Designing a minibinder against a surface-adhesin protein E-like domain

The starting design is a helical minibinder of 69 residues, set against a surface-adhesin protein E-like domain-containing protein from Betaproteobacteria.

Target: MTRLLRCLPLVLFCHAASAQWEMLGRNEDLRLFVDRGTVQRDGDVATLWQLVDYTSAQWVGAMTVMSVHQRVEYDCAARRTRTVAGAAYSEQMGRGRQVFTEKVANPEWVAIPAGGTGEALWKIACGAQ

Starting binder: SKAKEIFEIYRKIFNDEEGEEDLKEFIEKVDEEEREYLEKLLAKAVNSDERKDLFLFLARYIINFAFKQ

Structure prediction before any mutation:
């Protein structure tokens, strides 16, 4: 009765570990992506991975950056955020050379303005809000 | 655009082209909420041990204040 075995190769191929980037928005300078599958919550703090994709190269020293991959924490009790780690890449979508990688030593909370993409990310990280 | 302006300031900071002065001027033009954030960014820009993580704070600033859907 079931022909699900015909789909096994496609399912296995789709199980190749890769990020599921969803675009949340764009303007003339950048595109913003989130991977909803990376959301983790511990008490009132939620963590997720975000990616910023630049439309033009950003120079850092003698190197160029086209995308930034970030691990970001959201305070679900008090609409605040802080970036705790990330990496910059020479190509869009986290491709090419890793130009920098950094873990922020003393990350500071900052308020999230109402009505913008930061609030949309906060709602994604913290659940149905 | 605001995003392009702050990107150029950041490039200058990383290349030791006195971008901190441009950042101070930029900070004077923005609303109080943005100013508080940018003053924290400026403090990191003048600290050579923290300068390398400024690209993360720039991305956060743009998402919060310069990016619209």
């Amino acid at each position: 009765m079931t022909r699900l075995l015909r789909c096994l190769p496609l399912v296995l191929f789709c199980h190749a570990a890769s990020a599921q980037w969803e675009m949340l928005g764009r303007n003339e300078d950048l595109r913003l992506f989130v991977d909803r599958g990376t959301v983790q919550r511990d008490g009132d703090v939620a963590t997720l991975w975000q990616l910023v994709d630049y439309t033009s190269a950003q120079w850092v020293g003698a190197m160029t950056v086209m995308s930034v991959h970030q691990r970001v924490e959201y305070d679900c009790a008090a609409r605040r955020t802080r970036t705790v780690a990330g990496a910059a890449y020479s190509e869009q979508m986290g491709r090419g050379r890793q130009v920098f990688t950094e873990k922020v030593a003393n990350p500071e909370w900052v308020a999230i303005p109402a009505g913008g993409t930061g609030e949309a990310l906060w709602k994604i990280a913290c659940g149905a809000q | 655009s605001k995003a392009k302006e702050i990107f150029e300031i950041y490039r200058k900071i990383f290349n030791d082209e006195e971008g901190e002065e441009d950042l101070k001027e930029f900070i004077e033009k923005v609303d109080e909420e943005e100013r508080e954030y940018l003053e924290k960014l400026l403090a990191k820009a003048v600290n050579s041990d923290e300068r390398k993580d400024l690209f993360l704070f720039l991305a956060r600033y743009i998402i919060n204040f310069a990016f619209k859907q």

The binder's fourth helix lies across the target's strands, with Phe55, Leu56, Ile62 and Ile63 making largely nonpolar contacts, and Phe67 follows in the tail. Its first helix reaches target Tyr54, Gln58, Trp59 and Val60. All structures and outcomes here are computed, not measured. Each round edits the binder and compares it with the reference, the best design so far.

Round 1. Q: What happens with tyrosine in place of Phe7 and lysine in place of Ala59? A: Predicted affinity falls sharply. Phe7 rests against target Tyr54 and Gln58, while Ala59 just grazes target Val52, Tyr54 and Gln70. A long, charged lysine may not fit there, but the edited binder cannot be placed reliably, so the cause is uncertain.

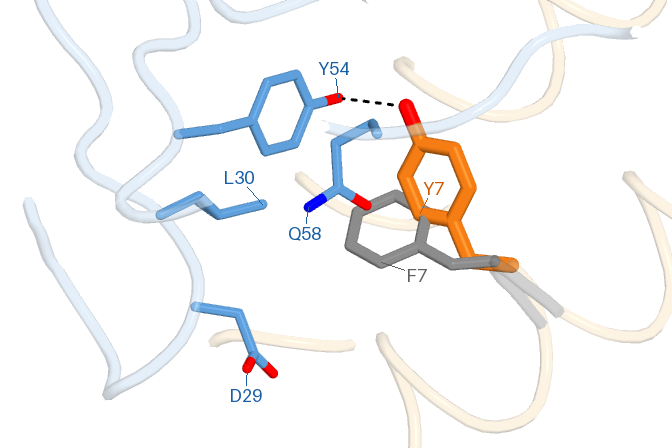
Tyrosine in place of Phe7 near target Tyr54 and Gln58, with the old side chain gray, the new one orange and target residues blue. In every panel, a dashed line is a polar contact in that particular model; the description keeps to bonds found in a majority of the models.

Round 2. Q: What does glutamine in place of Arg60 do? A: The design is predicted to bind better. Arginine hydrogen-bonds to target Tyr74 and leans on Thr81, whereas glutamine bonds to target Gln50. Binder Ile63 also gains contact with target Thr117. A shorter, neutral side chain may fit this polar patch more comfortably. This design becomes the reference.

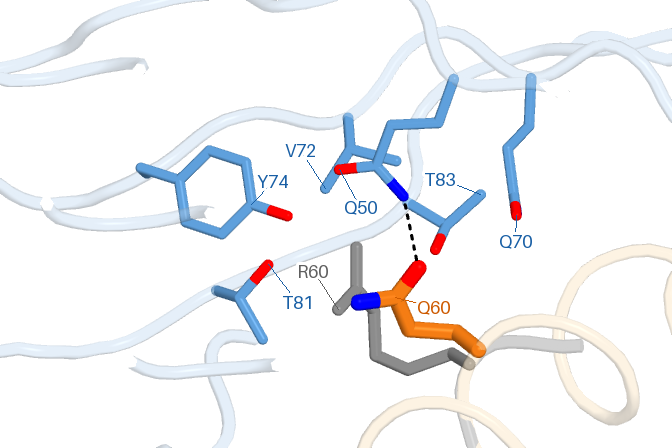
Glutamine in place of Arg60, with target Gln50, Tyr74 and Thr81.

Round 3. Q: How about tyrosine in place of Ala3 and asparagine in place of Lys52? A: Predicted affinity is about the same. Tyrosine touches target Asp29 just as alanine does. Asparagine keeps lysine's contacts with target Phe100 and Glu102 and adds a hydrogen bond to the latter, so a positive charge seems dispensable here. Neither edit is kept.

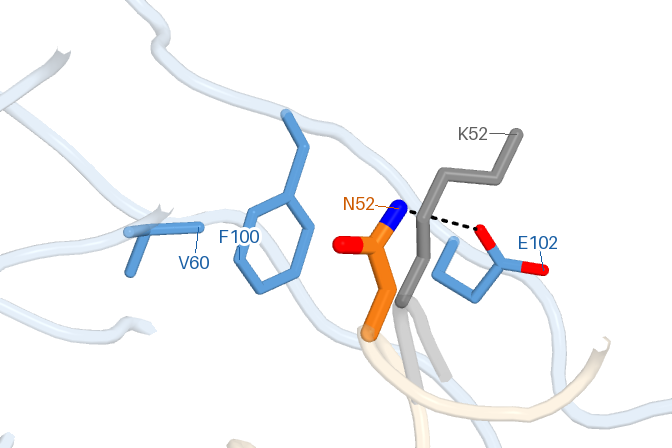
Asparagine in place of Lys52, with target Phe100 and Glu102.

Round 4. Q: What follows from aspartate in place of Glu33 and leucine in place of Phe67? A: The modelled interaction gets stronger. Aspartate gives up glutamate's contact with target Pro113. Leucine occupies the same site as phenylalanine, among target Gly25, Arg26, Asn27, Leu30, Leu32 and Thr117, and adds a backbone hydrogen bond to Thr117. The smaller side chain may let the tail settle closer, though either edit could be responsible. Both enter the reference.

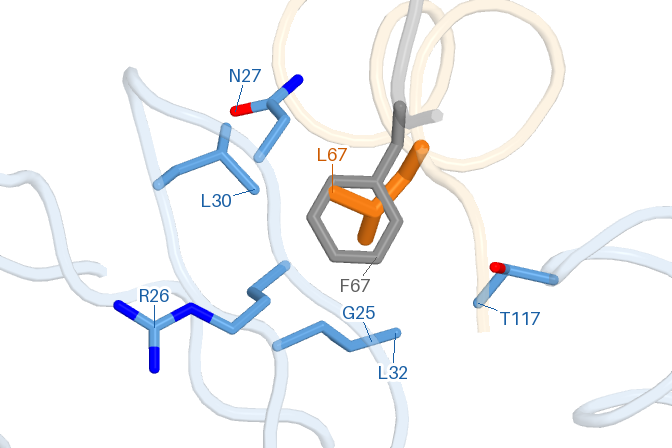
Leucine in place of Phe67, with target Arg26, Leu30, Leu32 and Thr117.

Round 5. Q: And glutamine in place of Lys52 with arginine in place of Ile63? A: The binder is predicted to bind much worse. Glutamine retains target Phe100 but loses Glu102. Isoleucine sits against target Leu32 and Thr117; arginine leaves Leu32, reaches Val72 and Leu121, and hydrogen-bonds to Gln70 and, through backbone, Thr117. Putting a charge among nonpolar residues may cost more than those bonds return.

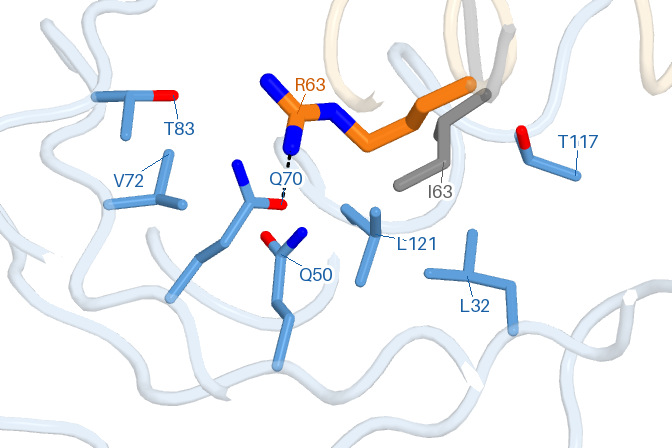
Arginine in place of Ile63, with target Leu32, Gln70, Val72 and Leu121.

Round 6. Q: What comes of methionine in place of both Phe65 and Leu67? A: Predicted affinity falls. Met65 still touches target Pro113. Met67 keeps the backbone bond to target Thr117 but loses packing against Asn27, Leu32 and Thr117. Its flexible, unbranched chain may fill the site less well than leucine, although the edits are not tested separately.

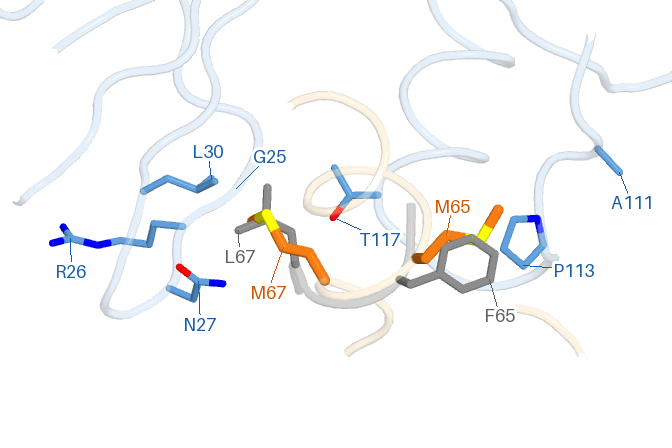
Methionine in place of Phe65 and Leu67, with target Leu30, Pro113 and Thr117.

Round 7. Q: How does the binder fare with glutamine in place of Phe7 and valine in place of Asn15? A: The modelled interaction weakens. Gln7 leaves target Tyr54 and Gln58 for Asp29, which binder Ser1 and Ala3 no longer touch. Val15 loses asparagine's marginal contact with target Gly61. The first helix may need a nonpolar side chain at position 7 to hold its place.

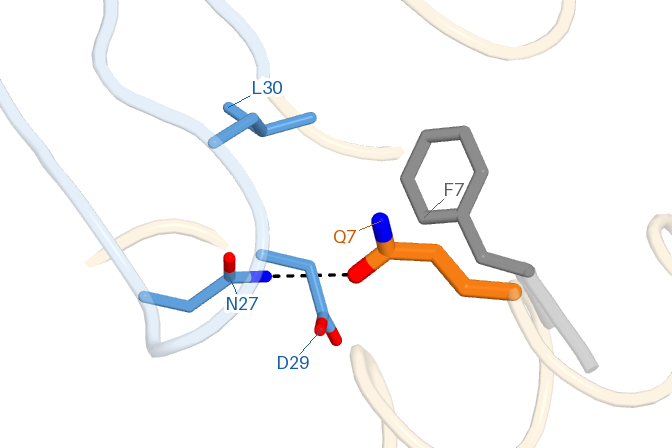
Glutamine in place of Phe7 near target Asn27, Asp29 and Leu30, with the old binder laid onto the new pose.

Round 8. Q: What is the effect of glycine in place of Lys52? A: Predicted affinity drops steeply. Lysine lies against target Phe100 and Glu102, which glycine hardly reaches, and binder Leu56 loses its backbone hydrogen bond to target Gln70. Glycine both removes packing and tends to loosen helices, and either could contribute.

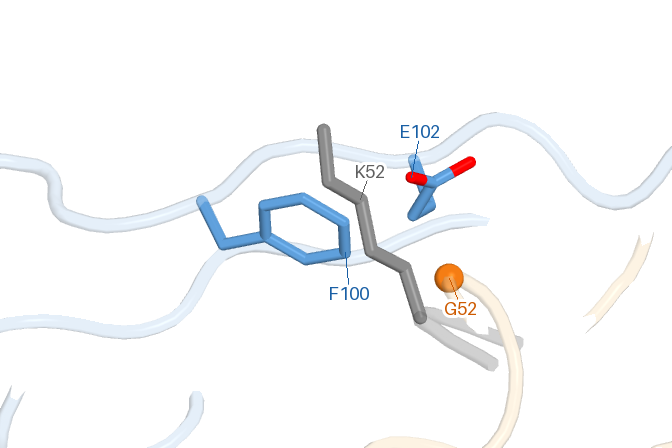
Glycine in place of Lys52, with target Phe100 and Glu102.

Round 9. Q: What about leucine in place of Phe65 and serine in place of Lys68? A: The modelled interaction gets much weaker. Leucine still meets target Pro113. Lys68 pairs backbone to backbone with target Arg26, while serine loses that bond and touches Gly116. Serine has the same backbone groups, so the tail has probably shifted, though either edit could cause that.

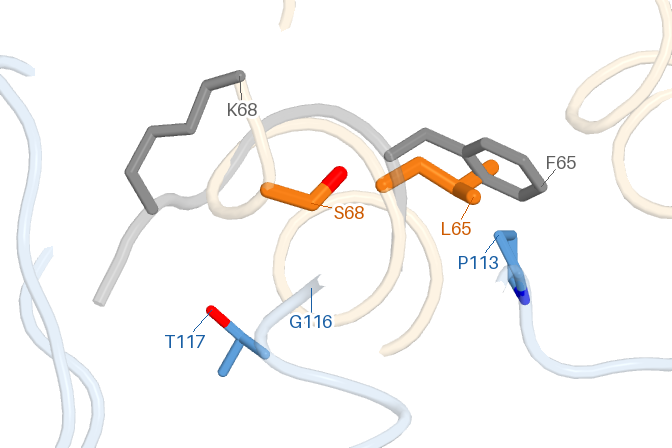
Leucine in place of Phe65 and serine in place of Lys68, with target Pro113 and Gly116.

Round 10. Q: What do isoleucine in place of Arg11 and valine in place of Gln69 bring? A: The design is predicted to bind far worse. Isoleucine, like arginine, lies against target Trp59, but valine loses glutamine's contact with target Ala120. Arginine's flat, charged tip can interact favorably with an aromatic ring, which isoleucine cannot reproduce. The contacts alone do not explain so large a loss.

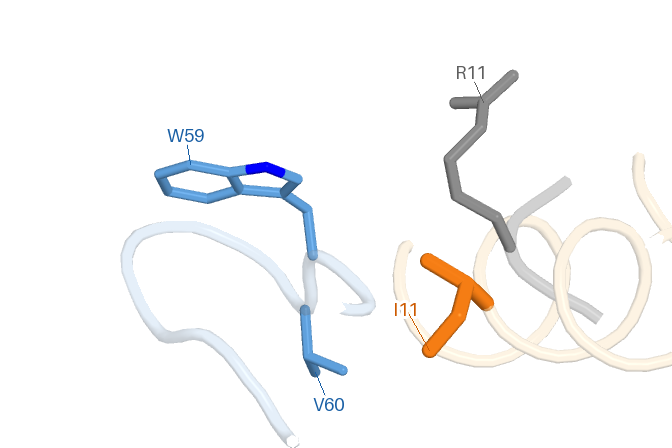
Isoleucine in place of Arg11, with target Trp59 and Val60.

Round 11. Q: What happens with valine in place of Phe55? A: Predicted affinity falls. The phenylalanine ring sits among target Tyr54, Gln58, Val60, Val65, Val68 and Phe100, whereas valine only brushes Val68 and Ala88. It is nonpolar too, but apparently too short to fill this pocket.

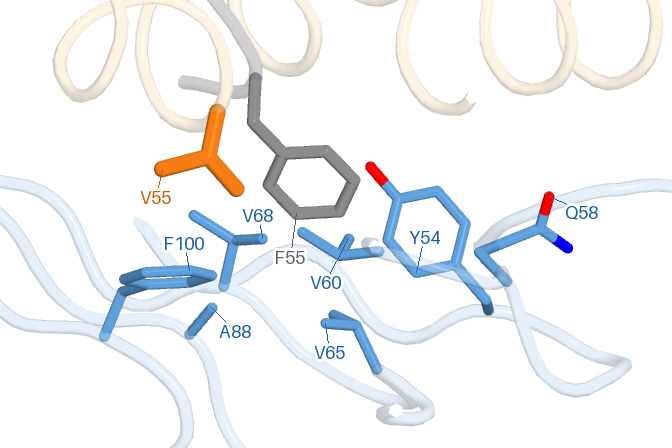
Valine in place of Phe55, with target Tyr54, Val60, Val68 and Phe100.

Round 12. Q: How about glycine in place of Lys52 together with leucine in place of Asn64? A: The modelled interaction is essentially unchanged. Glycine again has little contact with target Phe100 and Glu102, and position 64 trades target Pro113 for Thr81. Glycine alone is costly on this same reference, so leucine appears to compensate, perhaps through nonpolar packing or by steadying the helix. The pair is not adopted.

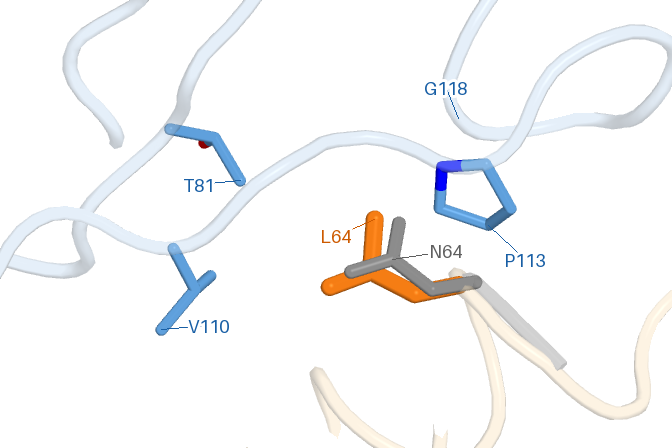
Leucine in place of Asn64, with target Thr81 and Pro113.

Round 13. Q: What results from aspartate in place of Phe55 and asparagine in place of Gln60? A: Predicted affinity falls a long way. Of the ring's partners, aspartate keeps only target Phe100. Asn60 preserves the hydrogen bond to target Gln50 and adds another to Thr83. The likelier cause is therefore a small, charged side chain at a largely nonpolar pocket.

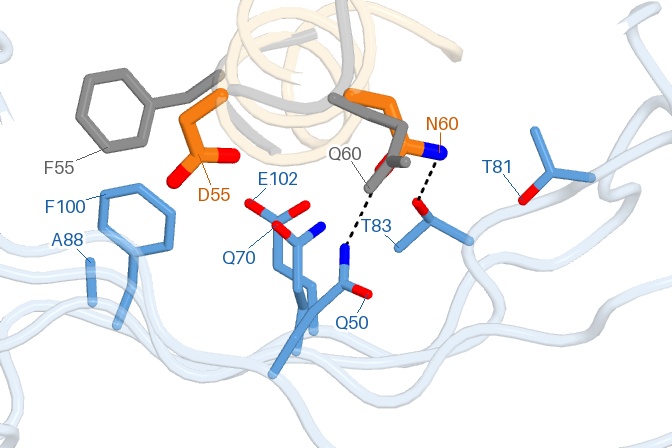
Aspartate in place of Phe55 and asparagine in place of Gln60, with target Gln50, Thr83 and Phe100.

Round 14. Q: And valine in place of Phe14 with proline in place of Lys52? A: The binder is predicted to bind much worse. Valine scarcely reaches target Val60 and Gly61, which phenylalanine covers. Proline keeps target Glu102 but loses Phe100, and binder Leu56 loses its backbone bond to target Gln70. Reduced packing and a helix disturbed by proline are both plausible causes.

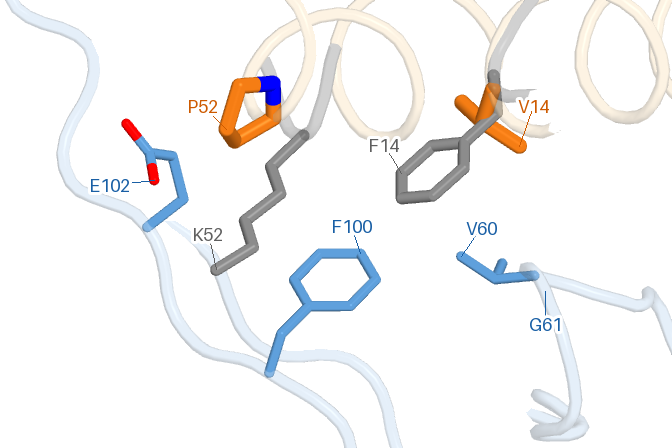
Valine in place of Phe14 and proline in place of Lys52, with target Val60, Gly61, Phe100 and Glu102.

Round 15. Q: What do tyrosine in place of Phe55 and serine in place of Asn64 do? A: The modelled interaction gets weaker. Tyrosine stays against target Tyr54, Val60, Val65 and Val68 but loses Gln58 and Phe100. Serine all but lets go of target Pro113. The added hydroxyl may shift the ring in its pocket, though serine could share the cost.

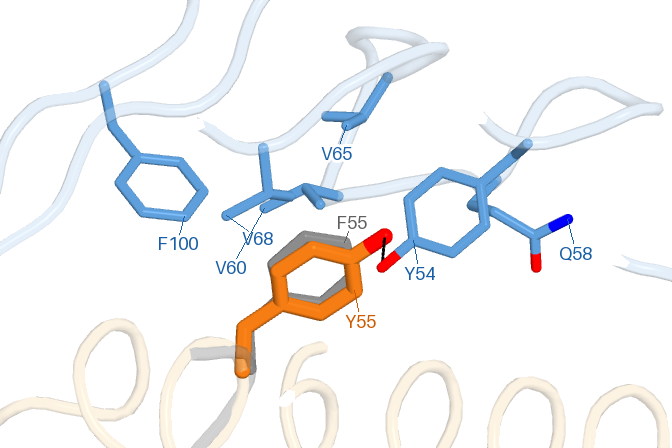
Tyrosine in place of Phe55, with target Tyr54, Gln58, Val60 and Phe100.

Round 16. Q: What follows from asparagine in place of Arg11? A: Predicted affinity declines. Arginine lies against target Trp59, while asparagine makes only glancing contact with it and Gly61. Reach probably matters, although round 10 suggests that merely touching the ring may not be enough.

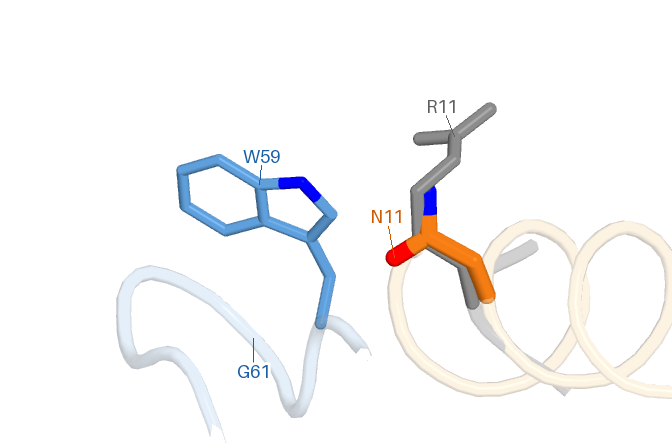
Asparagine in place of Arg11, with target Trp59 and Gly61.

Round 17. Q: How does the binder fare with leucine in place of Phe7 and valine in place of Asp53? A: It is predicted to bind better. Leucine preserves the contacts with target Tyr54 and Gln58. Valine, like aspartate, touches target Glu102 and Val104, but without placing a negative charge beside the glutamate. Relief of that repulsion is a plausible explanation, though neither edit is tested alone. Both join the reference.

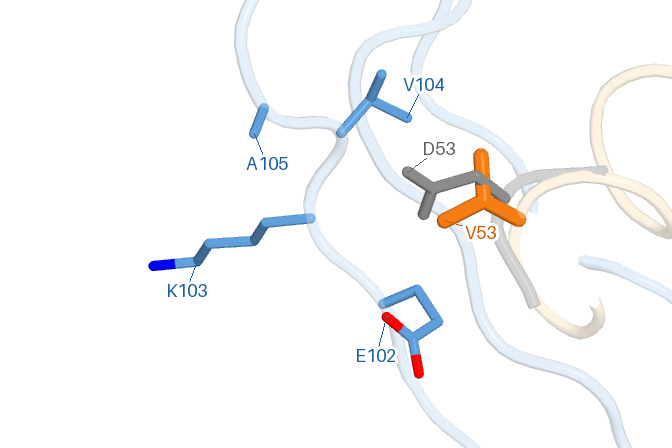
Valine in place of Asp53, with target Glu102 and Val104.

Round 18. Q: What comes of phenylalanine in place of Tyr37 and glycine in place of Lys52? A: Predicted affinity falls. Either ring touches target Val110, but glycine largely gives up target Phe100 and Glu102, and binder Lys68 loses its backbone bond to target Arg26. Glycine is the likelier cause, although its effect evidently depends on the accompanying edits. The reference stands.

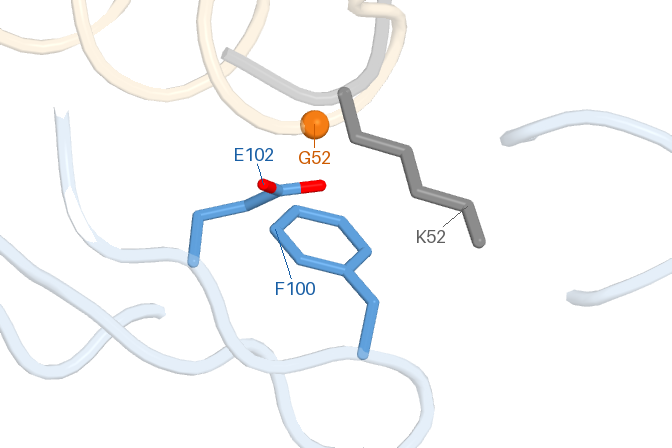
Glycine in place of Lys52, with target Phe100 and Glu102.

The best design comes from round 17 and carries Leu7, Asp33, Val53, Gln60 and Leu67. Its interface is modelled with confidence, and it is predicted to bind far better than the start.

Final binder: SKAKEILEIYRKIFNDEEGEEDLKEFIEKVDEDEREYLEKLLAKAVNSDERKVLFLFLAQYIINFALKQ

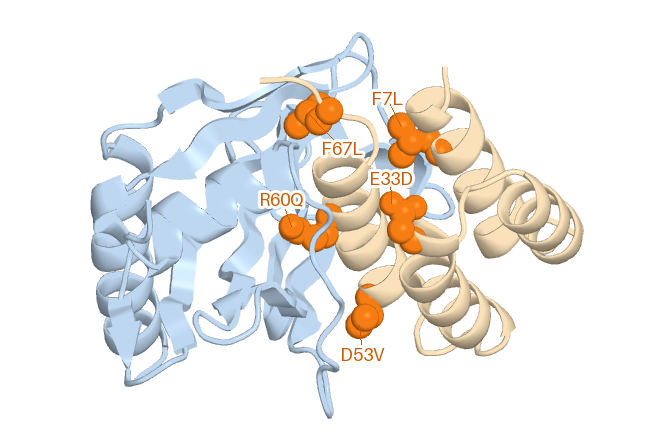
The whole final complex, with the target pale blue, the binder pale orange and side chains that differ from the start as orange spheres.

For this target, the predictions favor a largely nonpolar fourth helix, with phenylalanine at binder position 55 filling the pocket around target Tyr54, Val68 and Phe100, and isoleucine at 63 against target Leu32. They favor neutral, polar glutamine at 60 by target Gln50, and a side chain at 52, such as lysine, that reaches target Phe100 and Glu102. Evidence from paired edits also supports an uncharged residue at 53 and leucine at 67, with the tail's backbone bonded to target Arg26 and Thr117. On the first helix, the preferred set is a nonpolar residue at 7, arginine at 11 against target Trp59 and phenylalanine at 14 against target Val60.

The predictions argue against shrinking binder positions 11 or 55 and, unless another edit compensates, against glycine at 52. Less certainly, they discourage proline at 52 and charges at 55, 59 or 63. An added hydrogen bond is no guarantee of higher predicted affinity, especially when nonpolar packing is lost along the way.